# Nanobody variants against UPF0303 protein SAV_5210

Target, UPF0303 protein SAV_5210: MTEAAKPPTIPELEAQERRLTLPHFTYDDAWAFGNLLVELARRRCAPVAVDIRRGGQQLFHAALPGSTPDNDAWIDRKRRVVERYGSSSYLVGCRFRAKGTTFEESSRLDPDKYAAHGGAFPITVEGAGVVGTVVVSGLPQVEDHALVVEALEQFMTRPWSSS

Starting nanobody: EVQLVESGGGVVQPGRSLRLSCAASGFTFSVYFTHWVRQAPGKGLEWIGWILSFGVTYYNPSLKSLVTISRDDSTNTLYLQMNSLRAEDTAIYYCARSRGRGVGGEFEYWGKGTLVTVSS

Predicted starting complex, target first:
């Protein structure tokens, strides 16, 4: 079990998104990152679907046992939030709630096409900005978000220590 | 106690191949990410790559054509196959294990390394 610490605050989410950037994002990166994300999900027996896009091209998609076509629809709805706002779908949802409203009440966007629920995260390349998205669907929203973040953190592992 | 022990280094001629081994003990090998890293004389650490439990690898782009990483979970051993070796591949080669979350500079355990010298 991943011990669920208190859900991140908005400042923590903003810091997380500034920190989790990549020096590049090639087809080979997407293949490696997608497979890492699948491995982390499989270790948890998570019934999720995962999706990675760069620009308008799907570079990786996998459906794990226990996921359904409804998860693919959720992927699209969460991805569109990242594409529209440039921020994770979790952070966008948190920002609306912090103002005393919800994304559904106040965004004026079609709820069949957009969902500000955790699990979609911008792929940001240093010097180029947001170039793509990574999305997980199938767990509670805080856990979908946390899985994506963990995968990014592990993918970004620098392979040396200062010792 | 976590231990990582590299072996298989030595002197080889340019153009030849060499396979290095890293024997792991004291932790659940399949749960952690174990990496290959090298350090050429007078230079900093250079990350080589990692491998997932079901065999997917990820490499430093500059080394991708030189190396293949593999693993044997029955013997808790990580391998580095190097081909078409060049003089600039002379280095001490290490295996290293992450602390688990893998956020920058977070390798906690290292082997002592094995020296590879590529010379005629």
């Amino acid at each position: 079990m991943t011990e669920a610490a208190k859900p991140p605050t908005i400042p923590e989410l903003e810091a997380q998104e500034r920190r989790l950037t990549l020096p590049h994002f090639t087809y080979d990166d997407a293949w490696a990152f997608g497979n890492l994300l699948v491995e982390l999900a499989r270790r948890r027996c998570a019934p999720v679907a995962v999706d990675i896009r760069r620009g308008g091209q799907q570079l990786f998609h996998a459906a794990l046992p226990g996921s359904t076509p409804d998860n693919d629809a959720w992927i699209d709805r969460k991805r569109r939030v990242v594409e529209r706002y440039g921020s994770s779908s979790y952070l966008v949802g948190c920002r609306f709630r912090a103002k005393g409203t919800t994304f559904e009440e106040s965004s004026r966007l079609d709820p069949d096409k957009y969902a500000a629920h955790g699990g979609a995260f911008p792929i940001t390349v240093e010097g180029a900005g947001v170039v793509g998205t990574v999305v997980v669907s199938g767990l509670p929203q805080v856990e979908d978000h946390a899985l994506v973040v963990e995968a990014l953190e592990q993918f970004m592992t620098r392979p040396w220590s200062s010792s | 106690e976590v231990q990582l022990v590299e072996s298989g280094g030595g002197v080889v001629q340019p153009g030849r191949s060499l396979r290095l081994s890293c024997a792991a003990s004291g932790f659940t090998f399949s749960v952690y990410f174990t990496h290959w890293v090298r350090q050429a004389p007078g230079k900093g650490l250079e990350w080589i790559g990692w491998i997932l439990s079901f065999g997917v690898t990820y490499y430093n782009p500059s080394l991708k054509s030189l190396v293949t990483i593999s693993r044997d979970d029955s013997t808790n051993t990580l391998y580095l196959q190097m081909n078409s070796l060049r003089a600039e591949d002379t280095a001490i080669y290490y295996c290293a294990r992450s602390r688990g979350r893998g956020v920058g500079g977070e390798f906690e355990y290292w082997g002592k390394g094995t020296l590879v010298t590529v010379s005629s």

All structures and binding outcomes here are computed, not measured.

## CDR2 and CDR3 along the target's helices

Trial 1 introduces Ser53Leu and Tyr58Asp into the binder's CDR2. Of the two designs, the start is predicted to be by far the better binder. Ser53 hydrogen-bonds to target Glu39 through backbone and side chain, while Tyr58 hydrogen-bonds to target Asp29 and rests against Ala32 and Phe155. The variant has no reliable pose. Leucine lacks a hydroxyl and aspartate brings negative charge toward Asp29, so either could be responsible. The start remains the current lead.

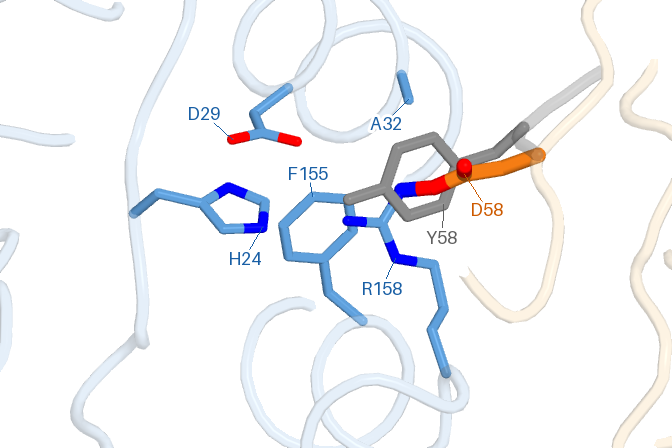
Tyr58Asp near target Asp29, Ala32 and Phe155, with the old side chain gray, the new one orange and target residues blue. Only one of the repeated predictions is pictured each time, with dashes for its possible hydrogen bonds; the text follows the consensus of the predictions, so the two can differ.

Trial 2 makes Phe54Asn in CDR2 and Gly104Arg in CDR3. Versus the current lead, the variant is predicted to bind better. Position 54 trades packing against target Arg42 for a hydrogen bond to target Asn35. Where glycine had no lasting contact, Arg104 forms a salt bridge with target Glu153, despite the like charge of target Arg19 nearby. Either new polar contact could explain the gain, and both mutations carry forward.

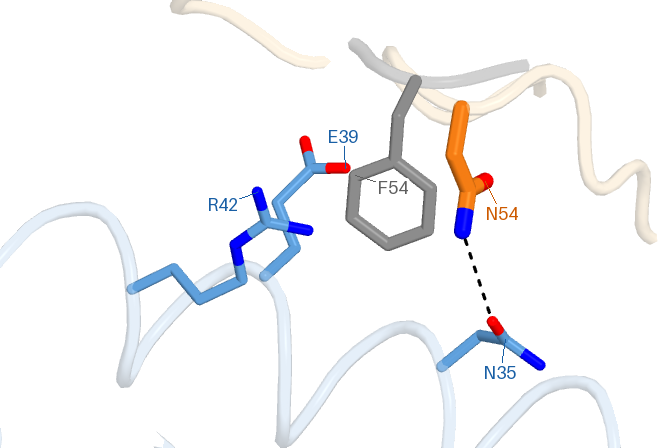
Phe54Asn beside target Asn35, Glu39 and Arg42.

Trial 3 pairs Val56Thr in CDR2 with Arg104Lys. Compared with the current lead, this binder shows a large loss of predicted affinity. Val56 lies against target Asn35 and Arg104 pairs with target Glu153, but the variant cannot be placed with confidence. Threonine adds polarity and lysine offers fewer hydrogen-bond donors, so even these conservative changes may matter. Neither is kept.

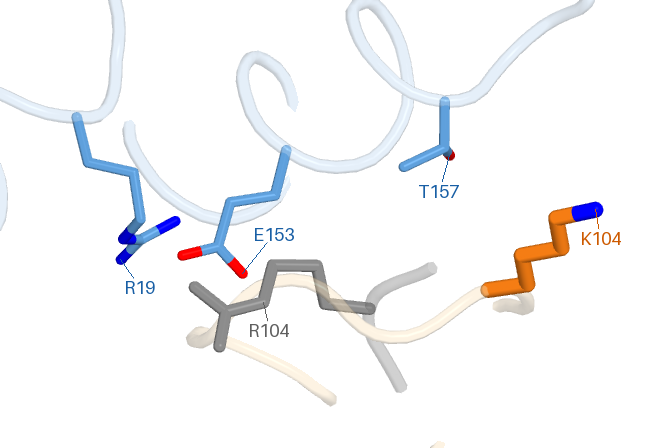
Arg104Lys with target Arg19, Glu153 and Thr157.

Trial 4 combines Tyr32Phe in CDR1 with Ser53Leu. The model says they greatly weaken the interface, and no dependable pose emerges. Tyr32 only grazes target Arg43, making the loss of Ser53's hydroxyl bond to target Glu39 the likelier cause. The current lead stands.

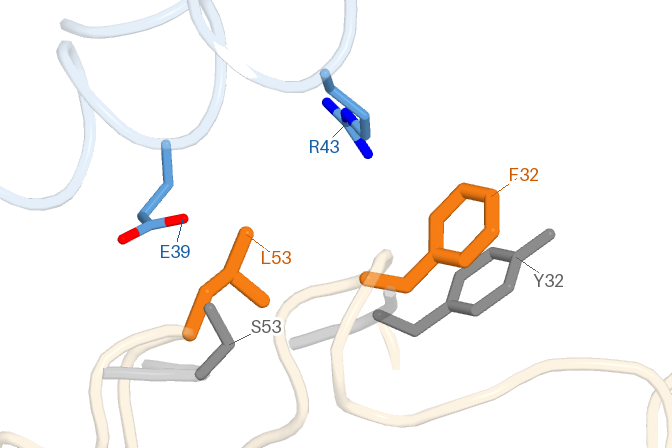
Ser53Leu and Tyr32Phe near target Glu39 and Arg43.

Trial 5 makes Ser98Thr and Gly100Asp in CDR3. There is reason to expect stronger binding. Neither original residue has a steady contact; Thr98 now brushes target Gln154 and Thr157, while Asp100 still has no partner. Elsewhere, binder Phe107 gains packing against target Arg158, and binder Trp50 recovers its starting contact with target Phe155. The benefit may be indirect, perhaps through a less flexible loop. Both mutations are kept.

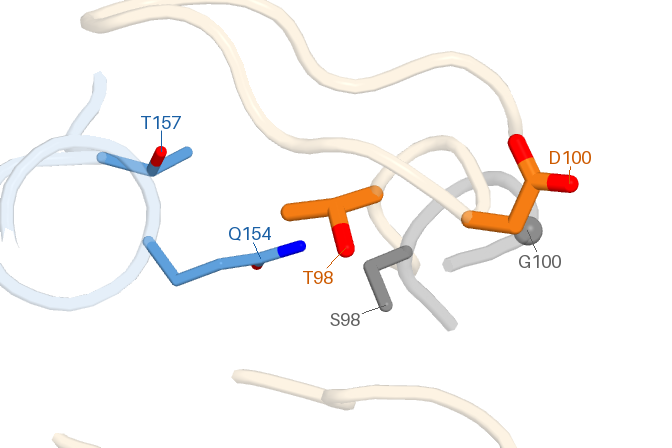
Ser98Thr and Gly100Asp with target Gln154 and Thr157.

## The aromatic residues of CDR2 and their surroundings

Trial 6 tests Trp50Met and Val56Leu in CDR2. Between this variant and the current lead, the prediction strongly favors the lead. Trp50 covers target Ala32, Leu36 and Phe155, and Val56 meets target Asn35. The variant's placement is uncertain. Methionine may cover that hydrophobic patch less well than a broad ring, or leucine may crowd Asn35.

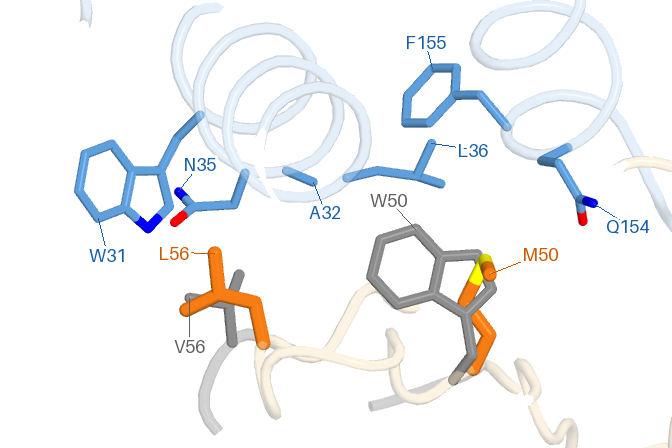
Trp50Met and Val56Leu laid onto the earlier pose, with target Ala32, Asn35, Leu36 and Phe155.

Trial 7 makes Gly55Asn and Tyr58Asp in CDR2. Against the current lead, modelled binding is far worse, without a trustworthy pose. Gly55 has no stable target contact, though it may help the loop turn. Asp58 gives up both the hydroxyl that bonds to target Asp29 and the ring that meets target Ala32 and Phe155.

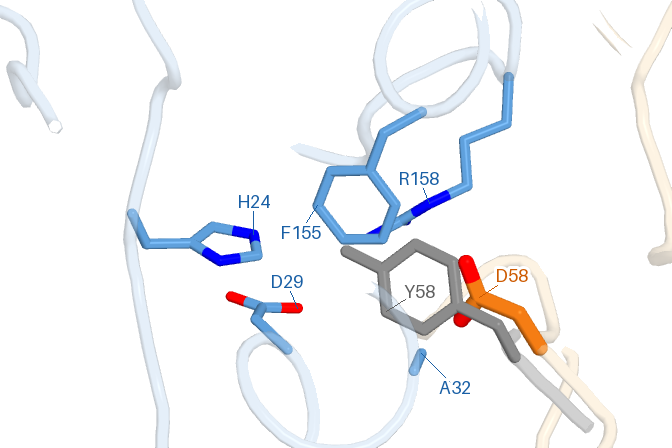
Tyr58Asp among target Asp29, Ala32 and Phe155.

Trial 8 joins Thr34Asp in CDR1 to Tyr58Asp. Relative to the current lead, computed affinity falls sharply. Position 34 has no steady contact before or after. Asp58 loses tyrosine's hydrogen bond and packing and sits near target Asp29, suggesting repulsion. The pose shifts: binder Ser30 meets target Arg43, and binder Val31 and Asn54 meet target Glu39. Meanwhile, binder Val31, Val37 and Leu52 lose contacts with target Arg43, Pro159 and Glu39, respectively.

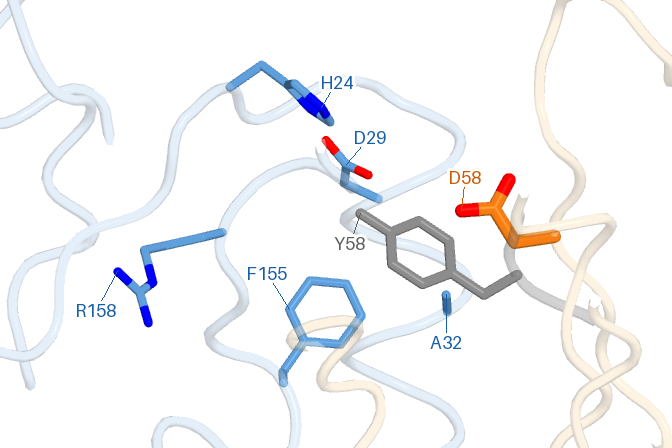
Tyr58Asp with target His24, Asp29 and Phe155.

Trial 9 brings Ser30Gln in CDR1 together with Thr57Leu and Tyr58Thr in CDR2. The modelled interface is much weaker, and the new contacts are unresolved. In the current lead, Ser30 skims target Glu39 and Arg43, and Thr57 skims target Ala32. Thr58 retains a hydroxyl but lacks tyrosine's reach and ring, a plausible cause that this trial does not isolate.

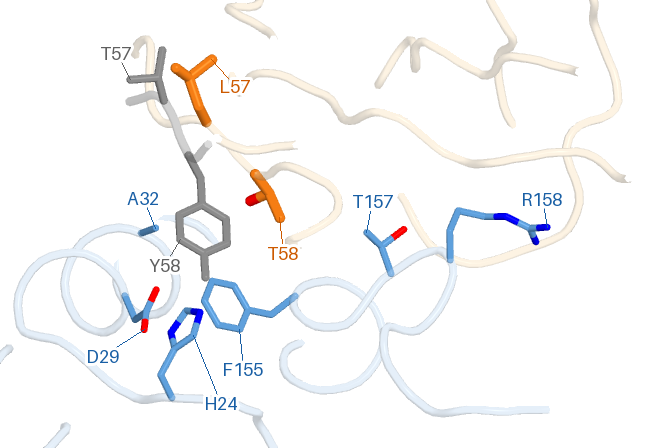
Tyr58Thr and Thr57Leu near target Asp29, Ala32 and Phe155.

Trial 10 makes Ser30Arg and Tyr58Asp. Binding is expected to be far weaker than the current lead's. No credible pose shows where Arg30 goes. Since Ser30 makes only glancing contact, suspicion again falls on removing tyrosine from target Asp29, Ala32 and Phe155. Nothing from trials 6 to 10 is retained.

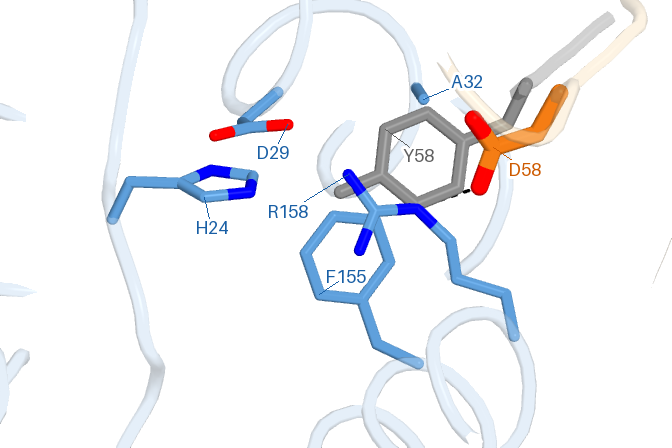
Tyr58Asp beside target Asp29, Phe155 and Arg158.

## The loops around target Glu39, Asp29 and Arg43

Trial 11 combines Tyr32Trp, Ser53Thr and Thr98Ser. The better predicted binder, by a wide margin, is the current lead. Tyr32 and Thr98 touch the target lightly, whereas Ser53 bonds to target Glu39. Threonine's extra methyl might disturb that geometry, or tryptophan might be too bulky, but the variant's pose is too uncertain to tell.

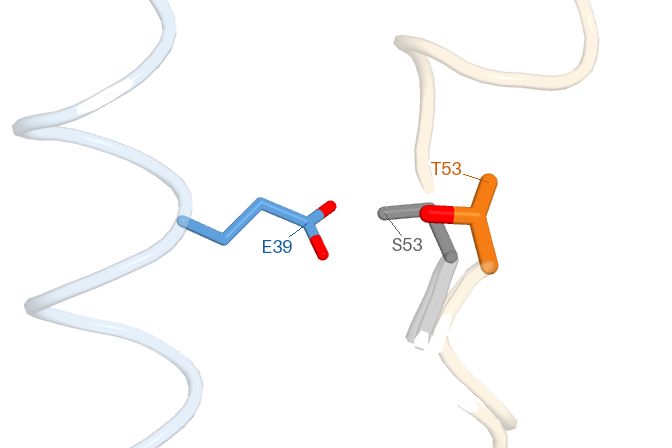
Ser53Thr overlaid on the earlier pose, beside target Glu39.

Trial 12 tests Ser53Gly and Val56Glu. Versus the current lead, the pair is predicted to bind far worse, with no settled pose. Glycine removes the hydroxyl that engages target Glu39. Glutamate replaces compact packing against target Asn35 with a charge that may suit this acidic neighborhood poorly.

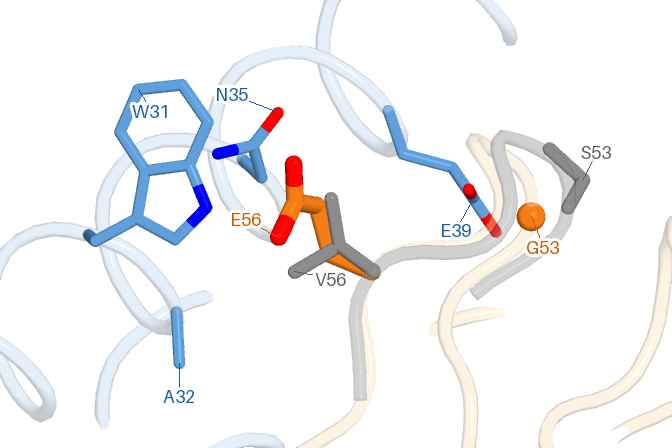
Val56Glu and Ser53Gly on the earlier pose, with target Asn35 and Glu39.

Trial 13 makes Tyr58Asp with Arg99Leu and Arg104Lys in CDR3. In comparison to the current lead, predicted affinity drops steeply. Asp58 still touches target Ala32 and forms a salt bridge with target Arg158, but loses Asp29 and Phe155. Position 99 remains without steady contact, and Lys104 rests on target Met156, which arginine only brushed. Binder Tyr32 and Asp100 gain contacts with target Arg43, and binder Phe33 with target Glu39, while binder Val31, Val37 and Phe107 lose contacts. The new interactions apparently cannot offset the losses.

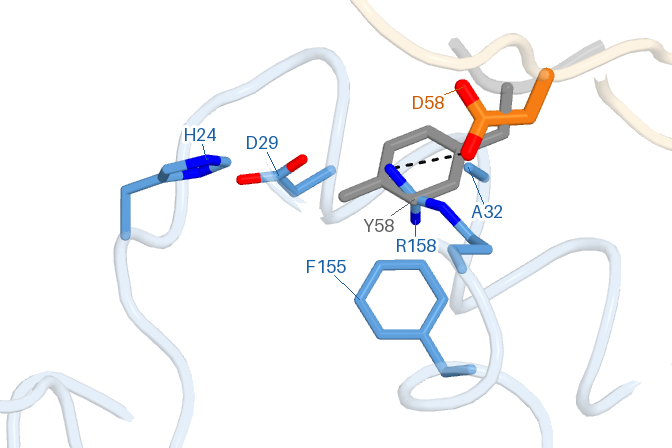
Tyr58Asp with target Asp29, Ala32 and Arg158.

Trial 14 introduces Ser30Lys, Ser53Asn and Arg104Tyr. The model indicates a much weaker interface and cannot place the binder reliably. Ser30 and Arg104 make only light contact in the current lead, so the simplest inference is that asparagine cannot reproduce serine's fit at target Glu39.

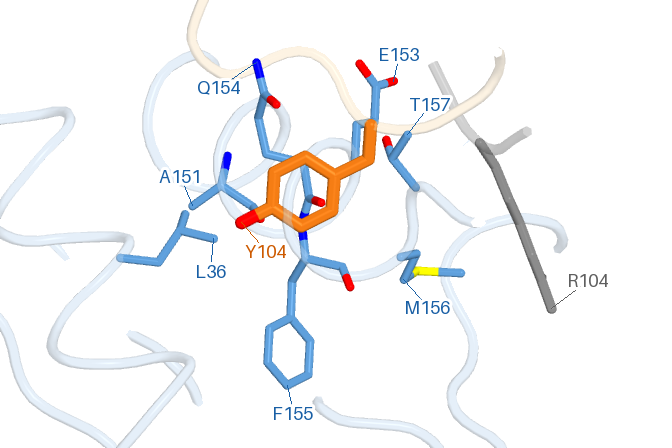
Arg104Tyr laid onto the earlier pose, near target Glu153, Met156 and Thr157.

Trial 15 combines Ser53His and Tyr58His with Gly102Asn in CDR3. There is reason to expect far weaker binding, and the new contacts are undetermined. Gly102 scarcely reaches target Gln154, whereas the histidines replace the binder's hydrogen-bond partners for target Glu39 and Asp29, probably with unsuitable geometry. The current lead is still the trial 5 design.

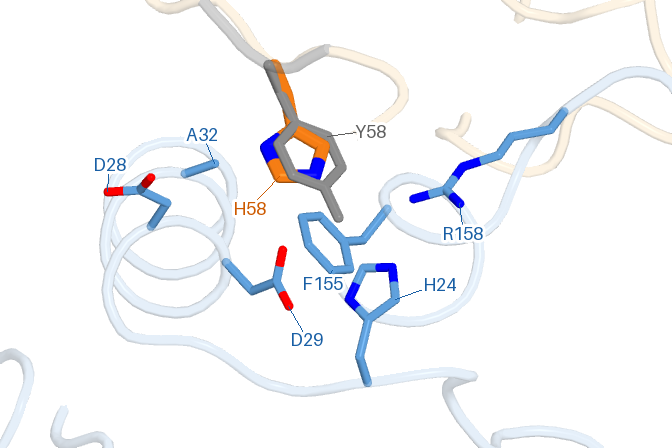
Tyr58His on the earlier pose, with target Asp29, Ala32 and Phe155.

Trial 16 makes Ser30Arg with Val103Leu and Glu108Asp in CDR3. Of the variant and the current lead, the variant is the better predicted binder. Where serine only grazed the target, Arg30 forms a backbone hydrogen bond with target Arg43. Positions 103 and 108 have no steady contact before or after. However, binder Thr98 now hydrogen-bonds to target Gln154, and binder Asp100 lies against target Leu40 and forms a salt bridge with Arg43. The loops may be better seated, though no single mutation can be credited. All three carry forward.

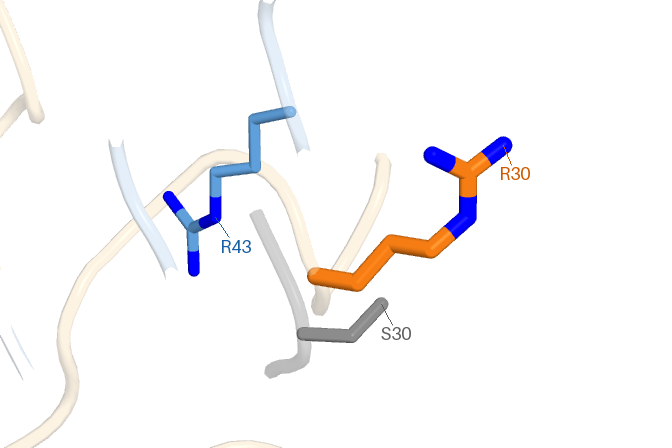
Ser30Arg beside target Arg43.

Trial 17 tests Arg30Glu, Ser53Arg and Asp100Tyr. Versus the current lead, computed binding is far worse, without a convincing pose. Tyrosine cannot keep Asp100's salt bridge to target Arg43, and Arg30's backbone bond there may also suffer. Arg53 complements target Glu39 in charge but may be too large. None is kept.

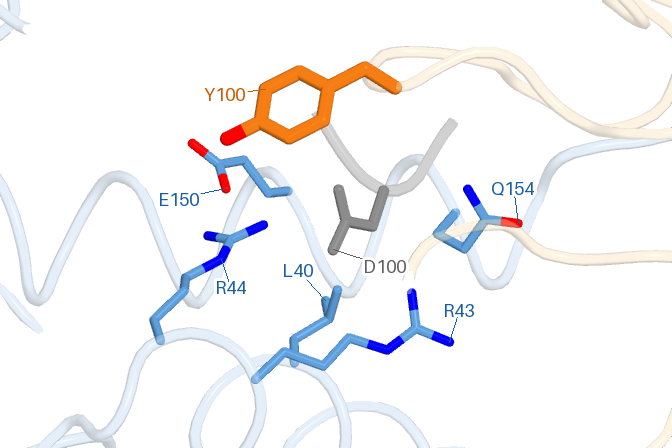
Asp100Tyr overlaid on the earlier pose, with target Leu40, Arg43 and Arg44.

## The whole interface

The best design comes from trial 16 and is predicted to bind far better than the start, with a confidently modelled interface. It carries Ser30Arg, Phe54Asn, Ser98Thr, Gly100Asp, Val103Leu, Gly104Arg and Glu108Asp.

Final nanobody: EVQLVESGGGVVQPGRSLRLSCAASGFTFRVYFTHWVRQAPGKGLEWIGWILSNGVTYYNPSLKSLVTISRDDSTNTLYLQMNSLRAEDTAIYYCARTRDRGLRGEFDYWGKGTLVTVSS

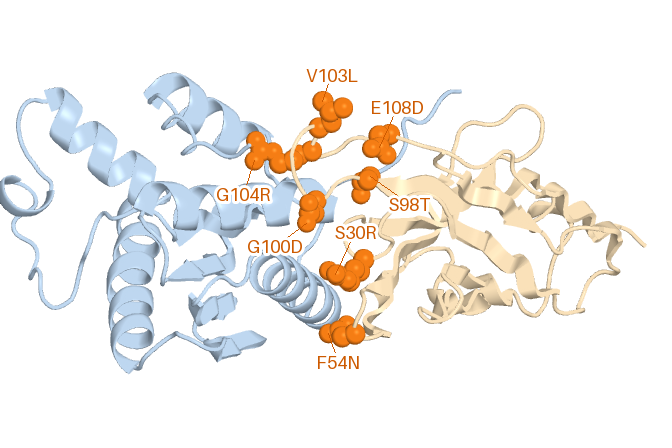
The final complex, with the target pale blue, the binder pale orange and side chains that differ from the start as orange spheres.

In CDR2, the predictions favor small, hydroxyl-bearing Ser53 at target Glu39 and aromatic Tyr58 at target Asp29, Ala32 and Phe155. Beside them, broad Trp50 covers target Leu36 and its neighbors, while polar Asn54 and compact Val56 meet target Asn35. The backbone of binder residues 30 to 32 holds target Arg43.

In CDR3, they favor complementary polar groups: Thr98 at target Gln154, acidic Asp100 at target Arg43, and basic Arg104 at target Glu150 and Glu153. The binder's hydrophobic Val37, Leu45, Trp47, Phe107 and Trp110 surround target Pro159, though no trial varies them.

The predictions argue against replacing Ser53 or Tyr58, and against disturbing Trp50 or Val56. Every variant that does so fares far worse, although each also carries another mutation.